# Side-chain swaps in a minibinder against Immunity protein 48

The target was Immunity protein 48, from Eubacteriales.

Target sequence: MEVSEYFQAANYISDEIFRASKTDTSKMNEQEKQIMGAFCFGALNGYSLENRISTVQIQSAMIAILVQKLQYDPSVAAQFFDFLVKCAEKDYHPTMNVIIHRGVEGYYQLEDSNKLRENISYIHKMVKKYNK

Starting binder sequence: SERRRGESDDELEERRKRRVDEAAEYRKAVVKVFALIQRLVAEGKLSAEELLAVLEREFAKLKKRFGKKYGEFVEKNYEAIKEYIEANA

Predicted structure:
Amino acid sequence: MEVSEYFQAANYISDEIFRASKTDTSKMNEQEKQIMGAFCFGALNGYSLENRISTVQIQSAMIAILVQKLQYDPSVAAQFFDFLVKCAEKDYHPTMNVIIHRGVEGYYQLEDSNKLRENISYIHKMVKKYNK
Amino acid sequence: SERRRGESDDELEERRKRRVDEAAEYRKAVVKVFALIQRLVAEGKLSAEELLAVLEREFAKLKKRFGKKYGEFVEKNYEAIKEYIEANA
Repeated sequence: MEVSEYFQAANYISDEIFRASKTDTSKMNEQEKQIMGAFCFGALNGYSLENRISTVQIQSAMIAILVQKLQYDPSVAAQFFDFLVKCAEKDYHPTMNVIIHRGVEGYYQLEDSNKLRENISYIHKMVKKYNK
Repeated sequence: SERRRGESDDELEERRKRRVDEAAEYRKAVVKVFALIQRLVAEGKLSAEELLAVLEREFAKLKKRFGKKYGEFVEKNYEAIKEYIEANA
């Protein structure tokens, strides 16, 4: 797949996710940014099931989302990406694993903004419930 | 992953989850190799030829472990990291 094609796809996917959340990314706290980053990572994994992109391409796209859309410093974005890769393993971080897998389903919900919004809203409520 | 005939929403979600989980070990292994290459490039002590030799050795291990199921992905990641070396070493 051409470099421009997967970056365009990743931009489209992330933009639809942020639009569905109806939250200004500049106003998100750190927890909200981590949730949205994990969700986008899940959606890129869903995209990779259909489009045969490399892991290096997923990494590049994910770092771009974190830096350009979620205002992470590049070195922090790289560290968070490494953490997300580990979280894809079920037992490493169960809550983040759930978020990542909901992001996979989010990829298949891009054309149904109500369903995508409900999915994202559930995740934020779930994480707040577990944080005291 | 397109829905199979008669598959419920829950069954489709579980199948997608399983496919992502199956790929997770492969992705983790590739990220580790790429991180190693990035660190070696930043240290500036190895030539492009030496970095490519490191890449070849690490990807021989990945091909042995994953090549039967993920052969196309192994090749694409090899080429992507090779391009990184050529651009940055």

All structures and binding effects here were model predictions, and experiments might show otherwise.

Step 1. In the p.Ala80Val variant, predicted binding was far weaker than in the starting design. Ala80, on the binder's second helix, had rested against target Val56, and with valine no reliable complex emerged. The site probably had too little room for a branched side chain.

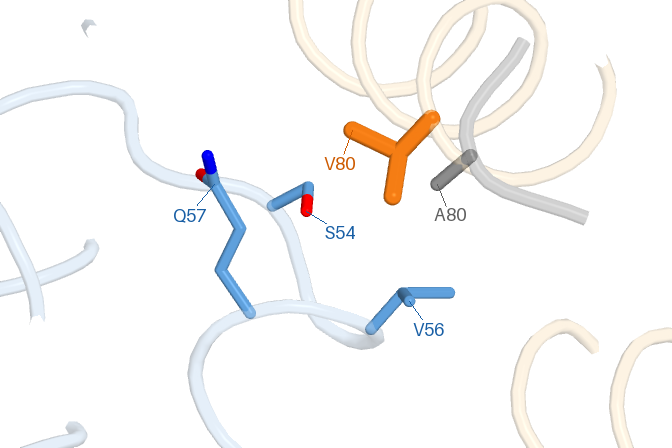
Close-up of p.Ala80Val beside target Ser54, Val56 and Gln57, with the old side chain gray, the new one orange and target residues blue. Here and below, any dashes link polar atoms that lie close in one sampled model; the description keeps to bonds found in a majority of the models.

Step 2. The paired swaps p.Lys28Tyr and p.Phe34Tyr severely compromised predicted affinity. On the binder's first helix, Lys28 had touched target Val85 and formed a salt bridge with target Glu89, while Phe34 had lain against target Val56 and Gln59. The variant had no dependable placement, and either the lost charge or the added hydroxyl at 34 could have contributed.

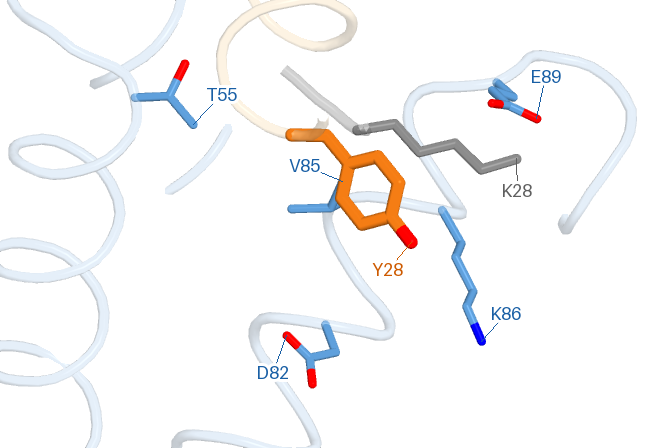
Close-up of p.Lys28Tyr, laid onto the earlier design's pose, with target Val85, Lys86 and Glu89.

Step 3. For p.Tyr26Leu with p.Glu72Val, computed affinity was greatly diminished. Binder Tyr26 had only grazed target Thr55, but Glu72, on the second helix, had formed a salt bridge with Arg52 in a target loop. Valine could not supply that charge, a plausible but unisolated reason why the model found no convincing complex.

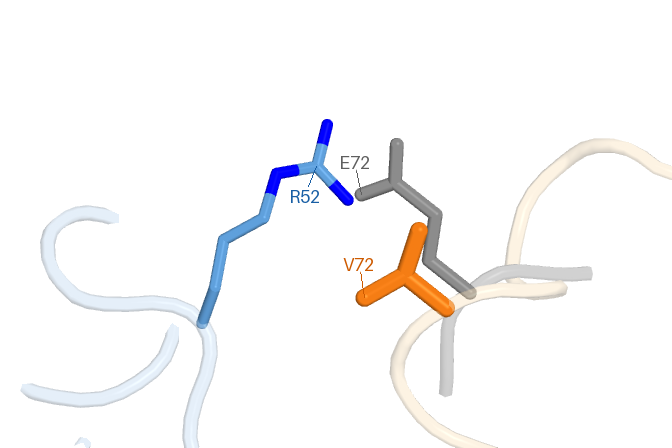
Close-up of p.Glu72Val, laid onto the earlier design's pose, with target Arg52.

Step 4. In this binder, p.Lys28Ile and p.Phe34Met sharply reduced predicted binding. The pair removed both the salt bridge to target Glu89 and the aromatic ring beside target Val56 and Gln59. The binding mode again became uncertain, and the two losses could not be separated.

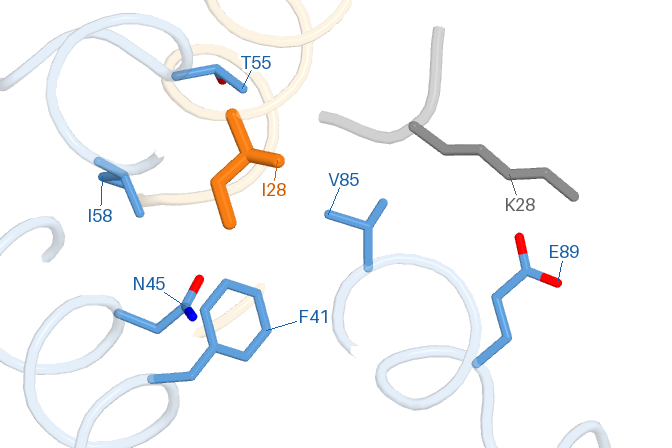
Close-up of p.Lys28Ile, laid onto the earlier design's pose, with target residues including Val85 and Glu89.

Step 5. With p.Lys17Thr and p.Val20Phe in place, the binder was predicted to outbind the starting design by a wide margin. On the first helix, Thr17 kept the lysine's contact with target His101. Phe20 retained the valine's contacts with target Asn45, His101 and Val104, gave up Leu49, and reached Ala88 and Ile100. The ring probably filled a largely nonpolar hollow, although neither swap was tested alone. Both were carried forward as the working design.

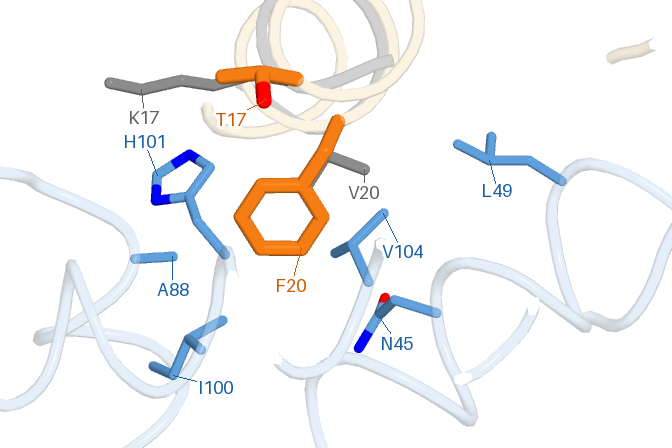
Close-up of p.Val20Phe and p.Lys17Thr with target Asn45, Leu49, Ala88, Ile100, His101 and Val104.

Step 6. Predicted affinity after p.Arg16Phe and p.Phe73Asn stood far below that of the working design. Arg16, on the first helix, had formed a salt bridge with target Glu105 and leaned on target Tyr108. Phe73, on the second, had covered target Arg52 and Ile53. Two separate patches were thus altered at once, and no reliable complex remained to show which mattered.

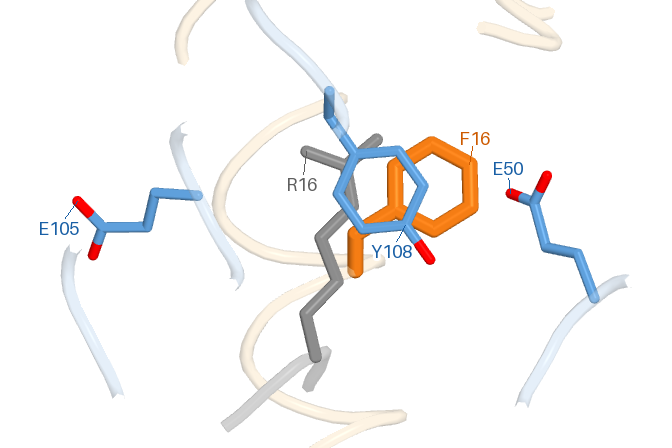
Close-up of p.Arg16Phe with target Glu50, Glu105 and Tyr108.

Step 7. In the p.Lys28Tyr variant, modelled binding was much weaker than in the working design. This time the swap stood alone, and it sufficed to leave the binder without a trustworthy placement. Tyrosine could not replace the salt bridge to target Glu89, on which this version of the binder may have depended.

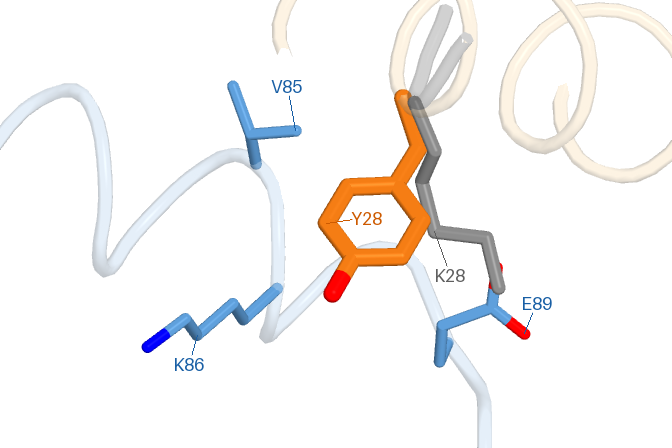
Close-up of p.Lys28Tyr with target Val85, Lys86 and Glu89.

Step 8. Together, p.Arg16His and p.Asn77Asp boosted predicted affinity. His16 gave up the salt bridge to target Glu105, but lay against target Leu49, Glu50 and Tyr108 and hydrogen-bonded to the tyrosine. On the second helix, Asp77 kept the asparagine's hydrogen bonds to the backbone of target Thr55 and Val56 and added one to Ser54. A carboxylate suits such a cluster of donors at the start of a helix, though either swap could have supplied the gain. Both entered the working design.

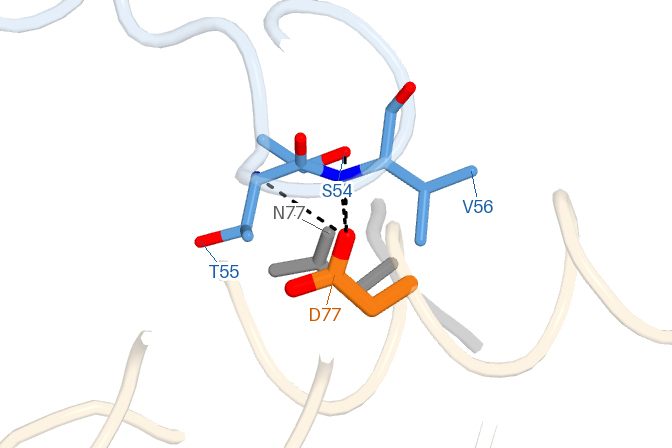
Close-up of p.Asn77Asp with target Ser54, Thr55 and Val56.

Step 9. For p.Leu12Ile, predicted affinity was retained. Leu12, on the first helix, had touched target Tyr108, whereas isoleucine made no lasting contact. That peripheral contact apparently counted for little, and the swap was not kept.

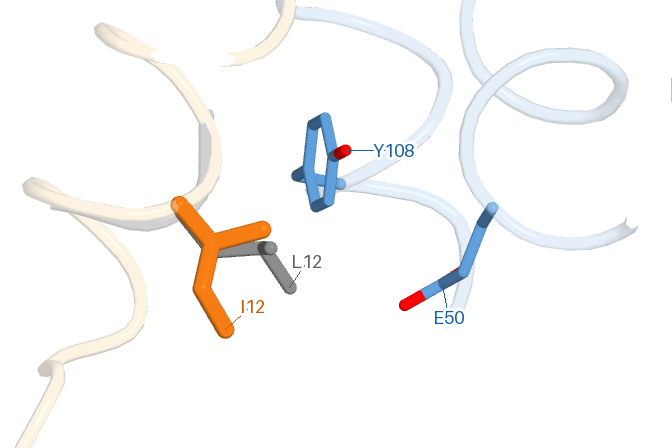
Close-up of p.Leu12Ile with target Glu50 and Tyr108.

Step 10. In this binder, p.His16Trp with p.Lys76Leu greatly reduced computed binding. Trp16 still met target Leu49 and Tyr108 but lost the Glu50 contact and the hydrogen bond to Tyr108. On the second helix, Lys76 had donated a hydrogen bond to the backbone of target Arg52 and touched Ser54, while leucine scarcely reached either. Both lost bonds were possible causes.

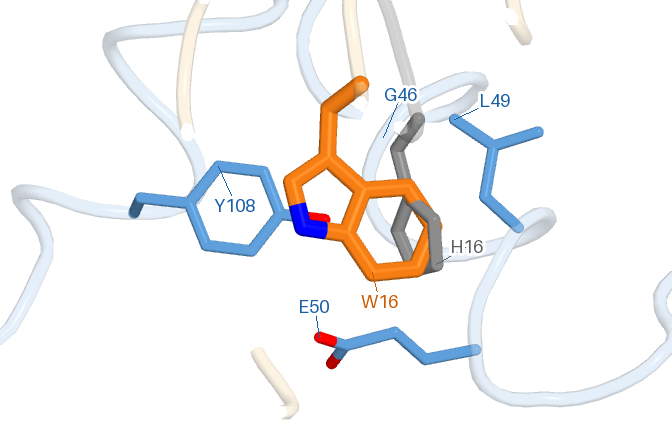
Close-up of p.His16Trp with target Gly46, Leu49, Glu50 and Tyr108.

Step 11. With p.Glu13His and p.Asp77Phe in place, the binder was predicted to match the working design. His13, on the first helix, replaced a like-charge approach to target Glu105 with a hydrogen bond. Phe77 lost the aspartate's hydrogen bonds and touched only target Val56. The binder shifted, and its Asp9 gained a salt bridge to target Lys115, so gains may have offset losses. Neither swap was kept.

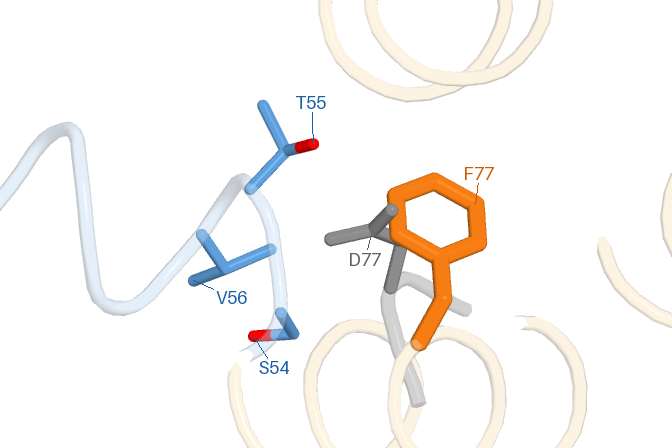
Close-up of p.Asp77Phe with target Ser54, Thr55 and Val56.

Step 12. Computed affinity after p.Phe20Trp and p.Lys76Leu stood below that of the working design. Trp20 kept the phenylalanine's neighbors and added a hydrogen bond to target Asn45, while Leu76 again lost the bond to the backbone of target Arg52. Its presence in two weakened variants cast suspicion on the leucine, without clearing the larger ring.

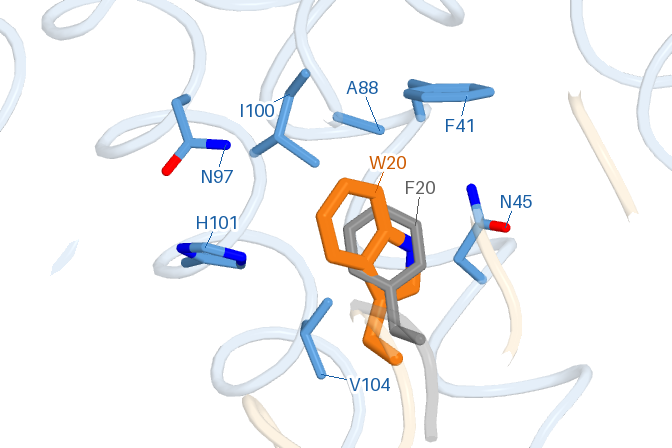
Close-up of p.Phe20Trp with target residues including Asn45, Ala88, Ile100, His101 and Val104.

Step 13. In the variant carrying p.Ser1Glu and p.Glu25Pro, predicted binding was about as strong as in the working design. The binder's first residue bonded to target Leu49 backbone to backbone, which glutamate did equally well. Pro25 removed a negative charge near target Glu89, but proline can strain a helix, perhaps cancelling any benefit. The pair was set aside.

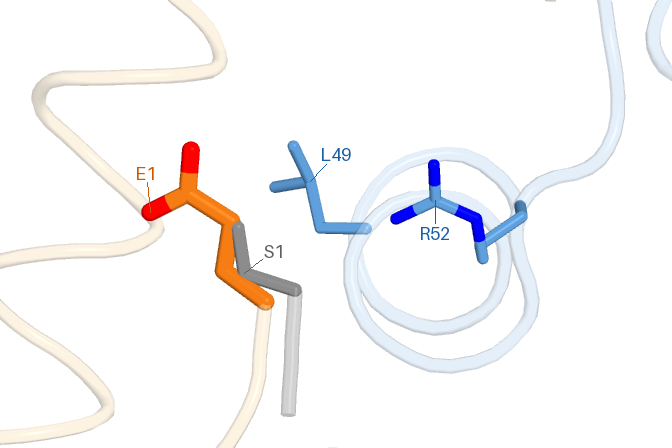
Close-up of p.Ser1Glu with target Leu49 and Arg52.

Step 14. The swaps p.Leu12Arg and p.His16Trp spared predicted affinity. Arg12 touched target Tyr108 as leucine had, and this time Trp16 reproduced the histidine's contacts with target Leu49, Glu50 and Tyr108, hydrogen bond included. Tryptophan could therefore be accommodated, which pointed further toward Leu76 as the liability in step 10. The working design stayed unchanged.

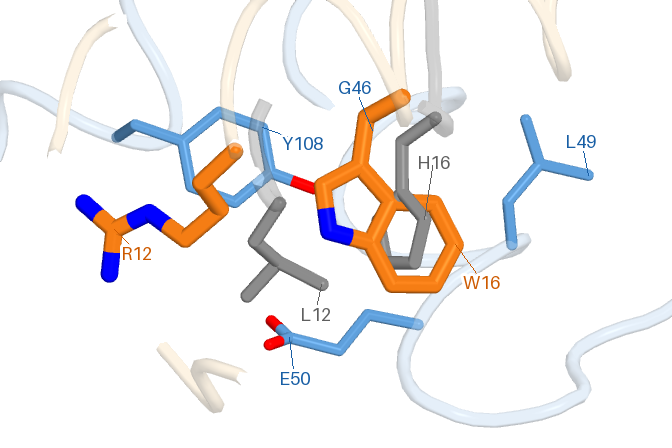
Close-up of p.His16Trp and p.Leu12Arg with target Gly46, Leu49, Glu50 and Tyr108.

Step 15. For p.Lys28Tyr with p.Val31Ile, modelled affinity was retained. Tyr28 lost the salt bridge to target Glu89 and lay against target Val85 and Lys86. One turn along the helix, Ile31 exchanged the valine's contact with target Val85 for Thr55, Gln59 and Phe81. The salt bridge was thus not always essential: the larger Ile31, or the swaps adopted in step 8, may have compensated. Neither new swap was carried forward.

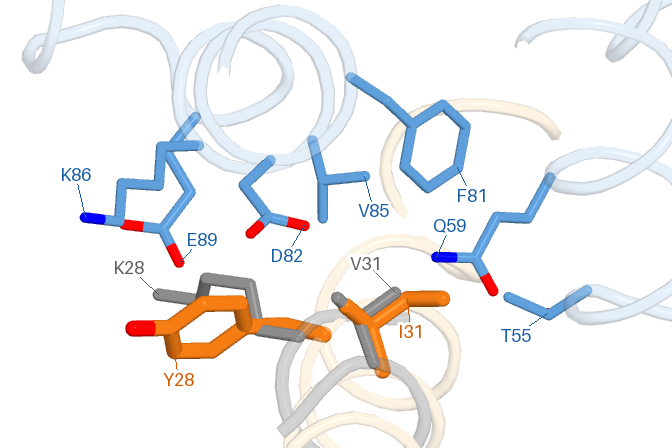
Close-up of p.Val31Ile and p.Lys28Tyr with target Thr55, Gln59, Phe81, Val85, Lys86 and Glu89.

Step 16. In this binder, p.Glu13Leu and p.Lys76Arg did not appreciably alter predicted binding. Leu13 removed the like charge near target Glu105 and touched target Val104, Glu105 and Tyr108. Arg76 preserved the hydrogen bond to the backbone of target Arg52, consistent with a preference for a long donor side chain there. The pair was not adopted.

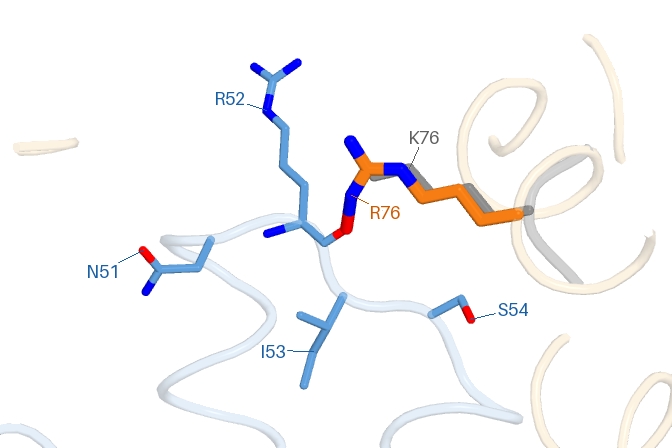
Close-up of p.Lys76Arg with target Asn51, Arg52, Ile53 and Ser54.

Step 17. With p.Phe73Tyr and p.Asp77Gln in place, the binder was predicted to fall far short of the working design. Tyr73 hydrogen-bonded to the backbone of target Leu49 but left Ile53 and Ser54. Gln77 kept the backbone bonds to target Thr55 and Val56 while trading the Ser54 bond for one to Thr55. The binder shifted, and its first helix lost contacts with target Leu49 and Tyr108. The longer side chains may have fitted the target loop poorly, but step 11 had tolerated a shift, so movement alone was no explanation.

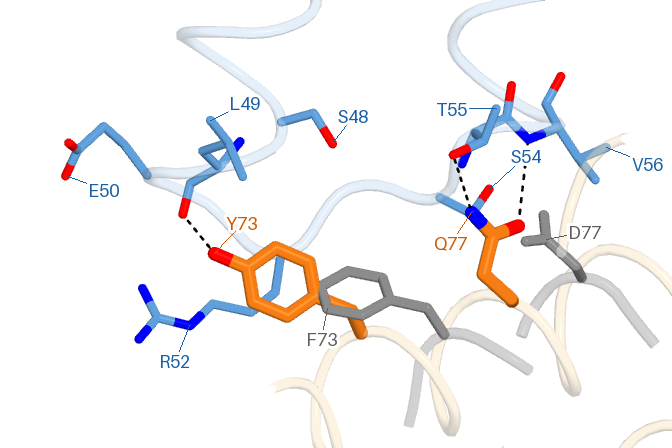
Close-up of p.Asp77Gln and p.Phe73Tyr with target Leu49, Arg52, Ser54, Thr55 and Val56.

Step 18. Predicted affinity after p.Thr17Met stood above that of the working design. Binder Thr17 had by then only brushed target His101 and Val104, whereas methionine settled against both. Its long, flexible, uncharged side chain probably extended the nonpolar contact beside binder Phe20. This single swap was carried forward.

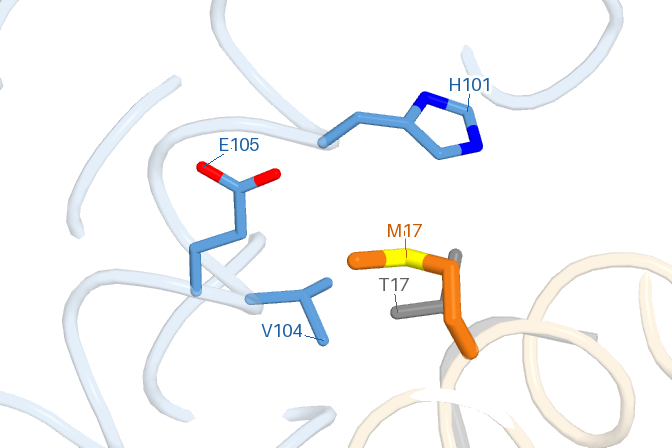
Close-up of p.Thr17Met with target His101, Val104 and Glu105.

Step 19. In the p.His16Arg variant, predicted binding was about as strong as in the working design. The restored arginine touched only target Tyr108, giving up the hydrogen bond to it and the contacts with target Leu49 and Glu50. This tolerance hinted that Asp77 had supplied more of the gain in step 8, although the binder had since acquired Met17. His16 was retained.

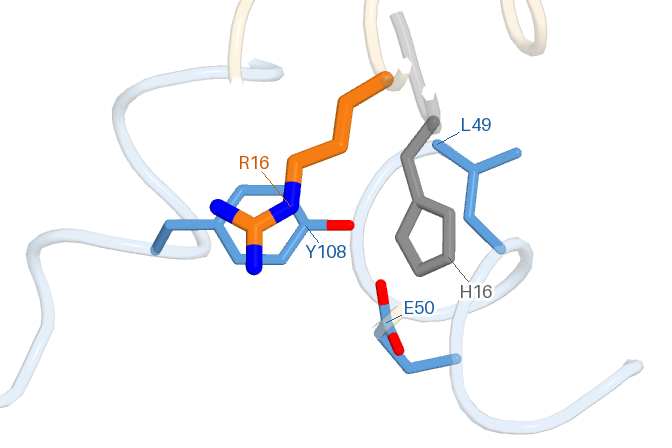
Close-up of p.His16Arg with target Leu49, Glu50 and Tyr108.

The best design overall came from step 18. It differed from the start by p.Arg16His, p.Lys17Met, p.Val20Phe and p.Asn77Asp, had a confidently modelled interface, and was predicted to bind far better.

Final binder sequence: SERRRGESDDELEERHMRRFDEAAEYRKAVVKVFALIQRLVAEGKLSAEELLAVLEREFAKLKKRFGKKYGEFVEKDYEAIKEYIEANA

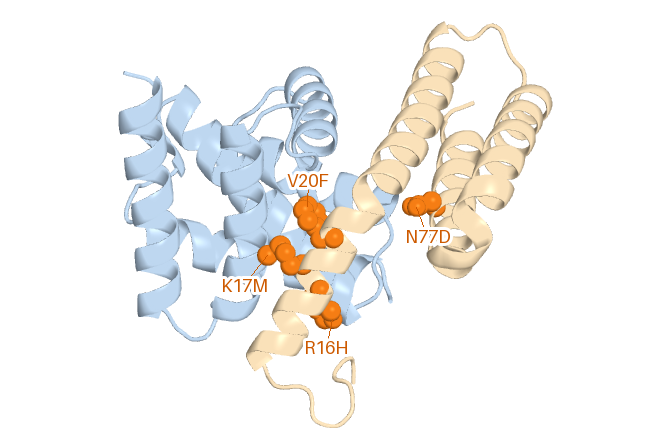
The whole final complex, with the target pale blue, the binder pale orange and the side chains that differ from the start as orange spheres.

On the binder's first helix, the predictions favored phenylalanine at 20, among target Asn45, Ala88, Ile100, His101 and Val104, with methionine at 17 covering the last two. Position 16, beside target Tyr108, accepted histidine, arginine or, in one pairing, tryptophan, and positions 1, 12, 13 and 25 appeared permissive. Lysine at 28, opposite target Glu89, was the safer choice, since tyrosine was tolerated only in a later design that also carried Ile31.

On the second helix, the predictions favored a close fit to the target stretch from Arg52 to Val56. This meant a long hydrogen-bond donor such as lysine or arginine at 76, a short acceptor such as aspartate at 77, and a small alanine at 80. They also supported keeping binder Glu72 and Phe73 against target Arg52, and the first helix's Phe34 against target Val56, though these were only ever changed in pairs. The swaps to avoid were valine at 80 and, on less direct evidence, leucine at 76 and the combination of Tyr73 with Gln77.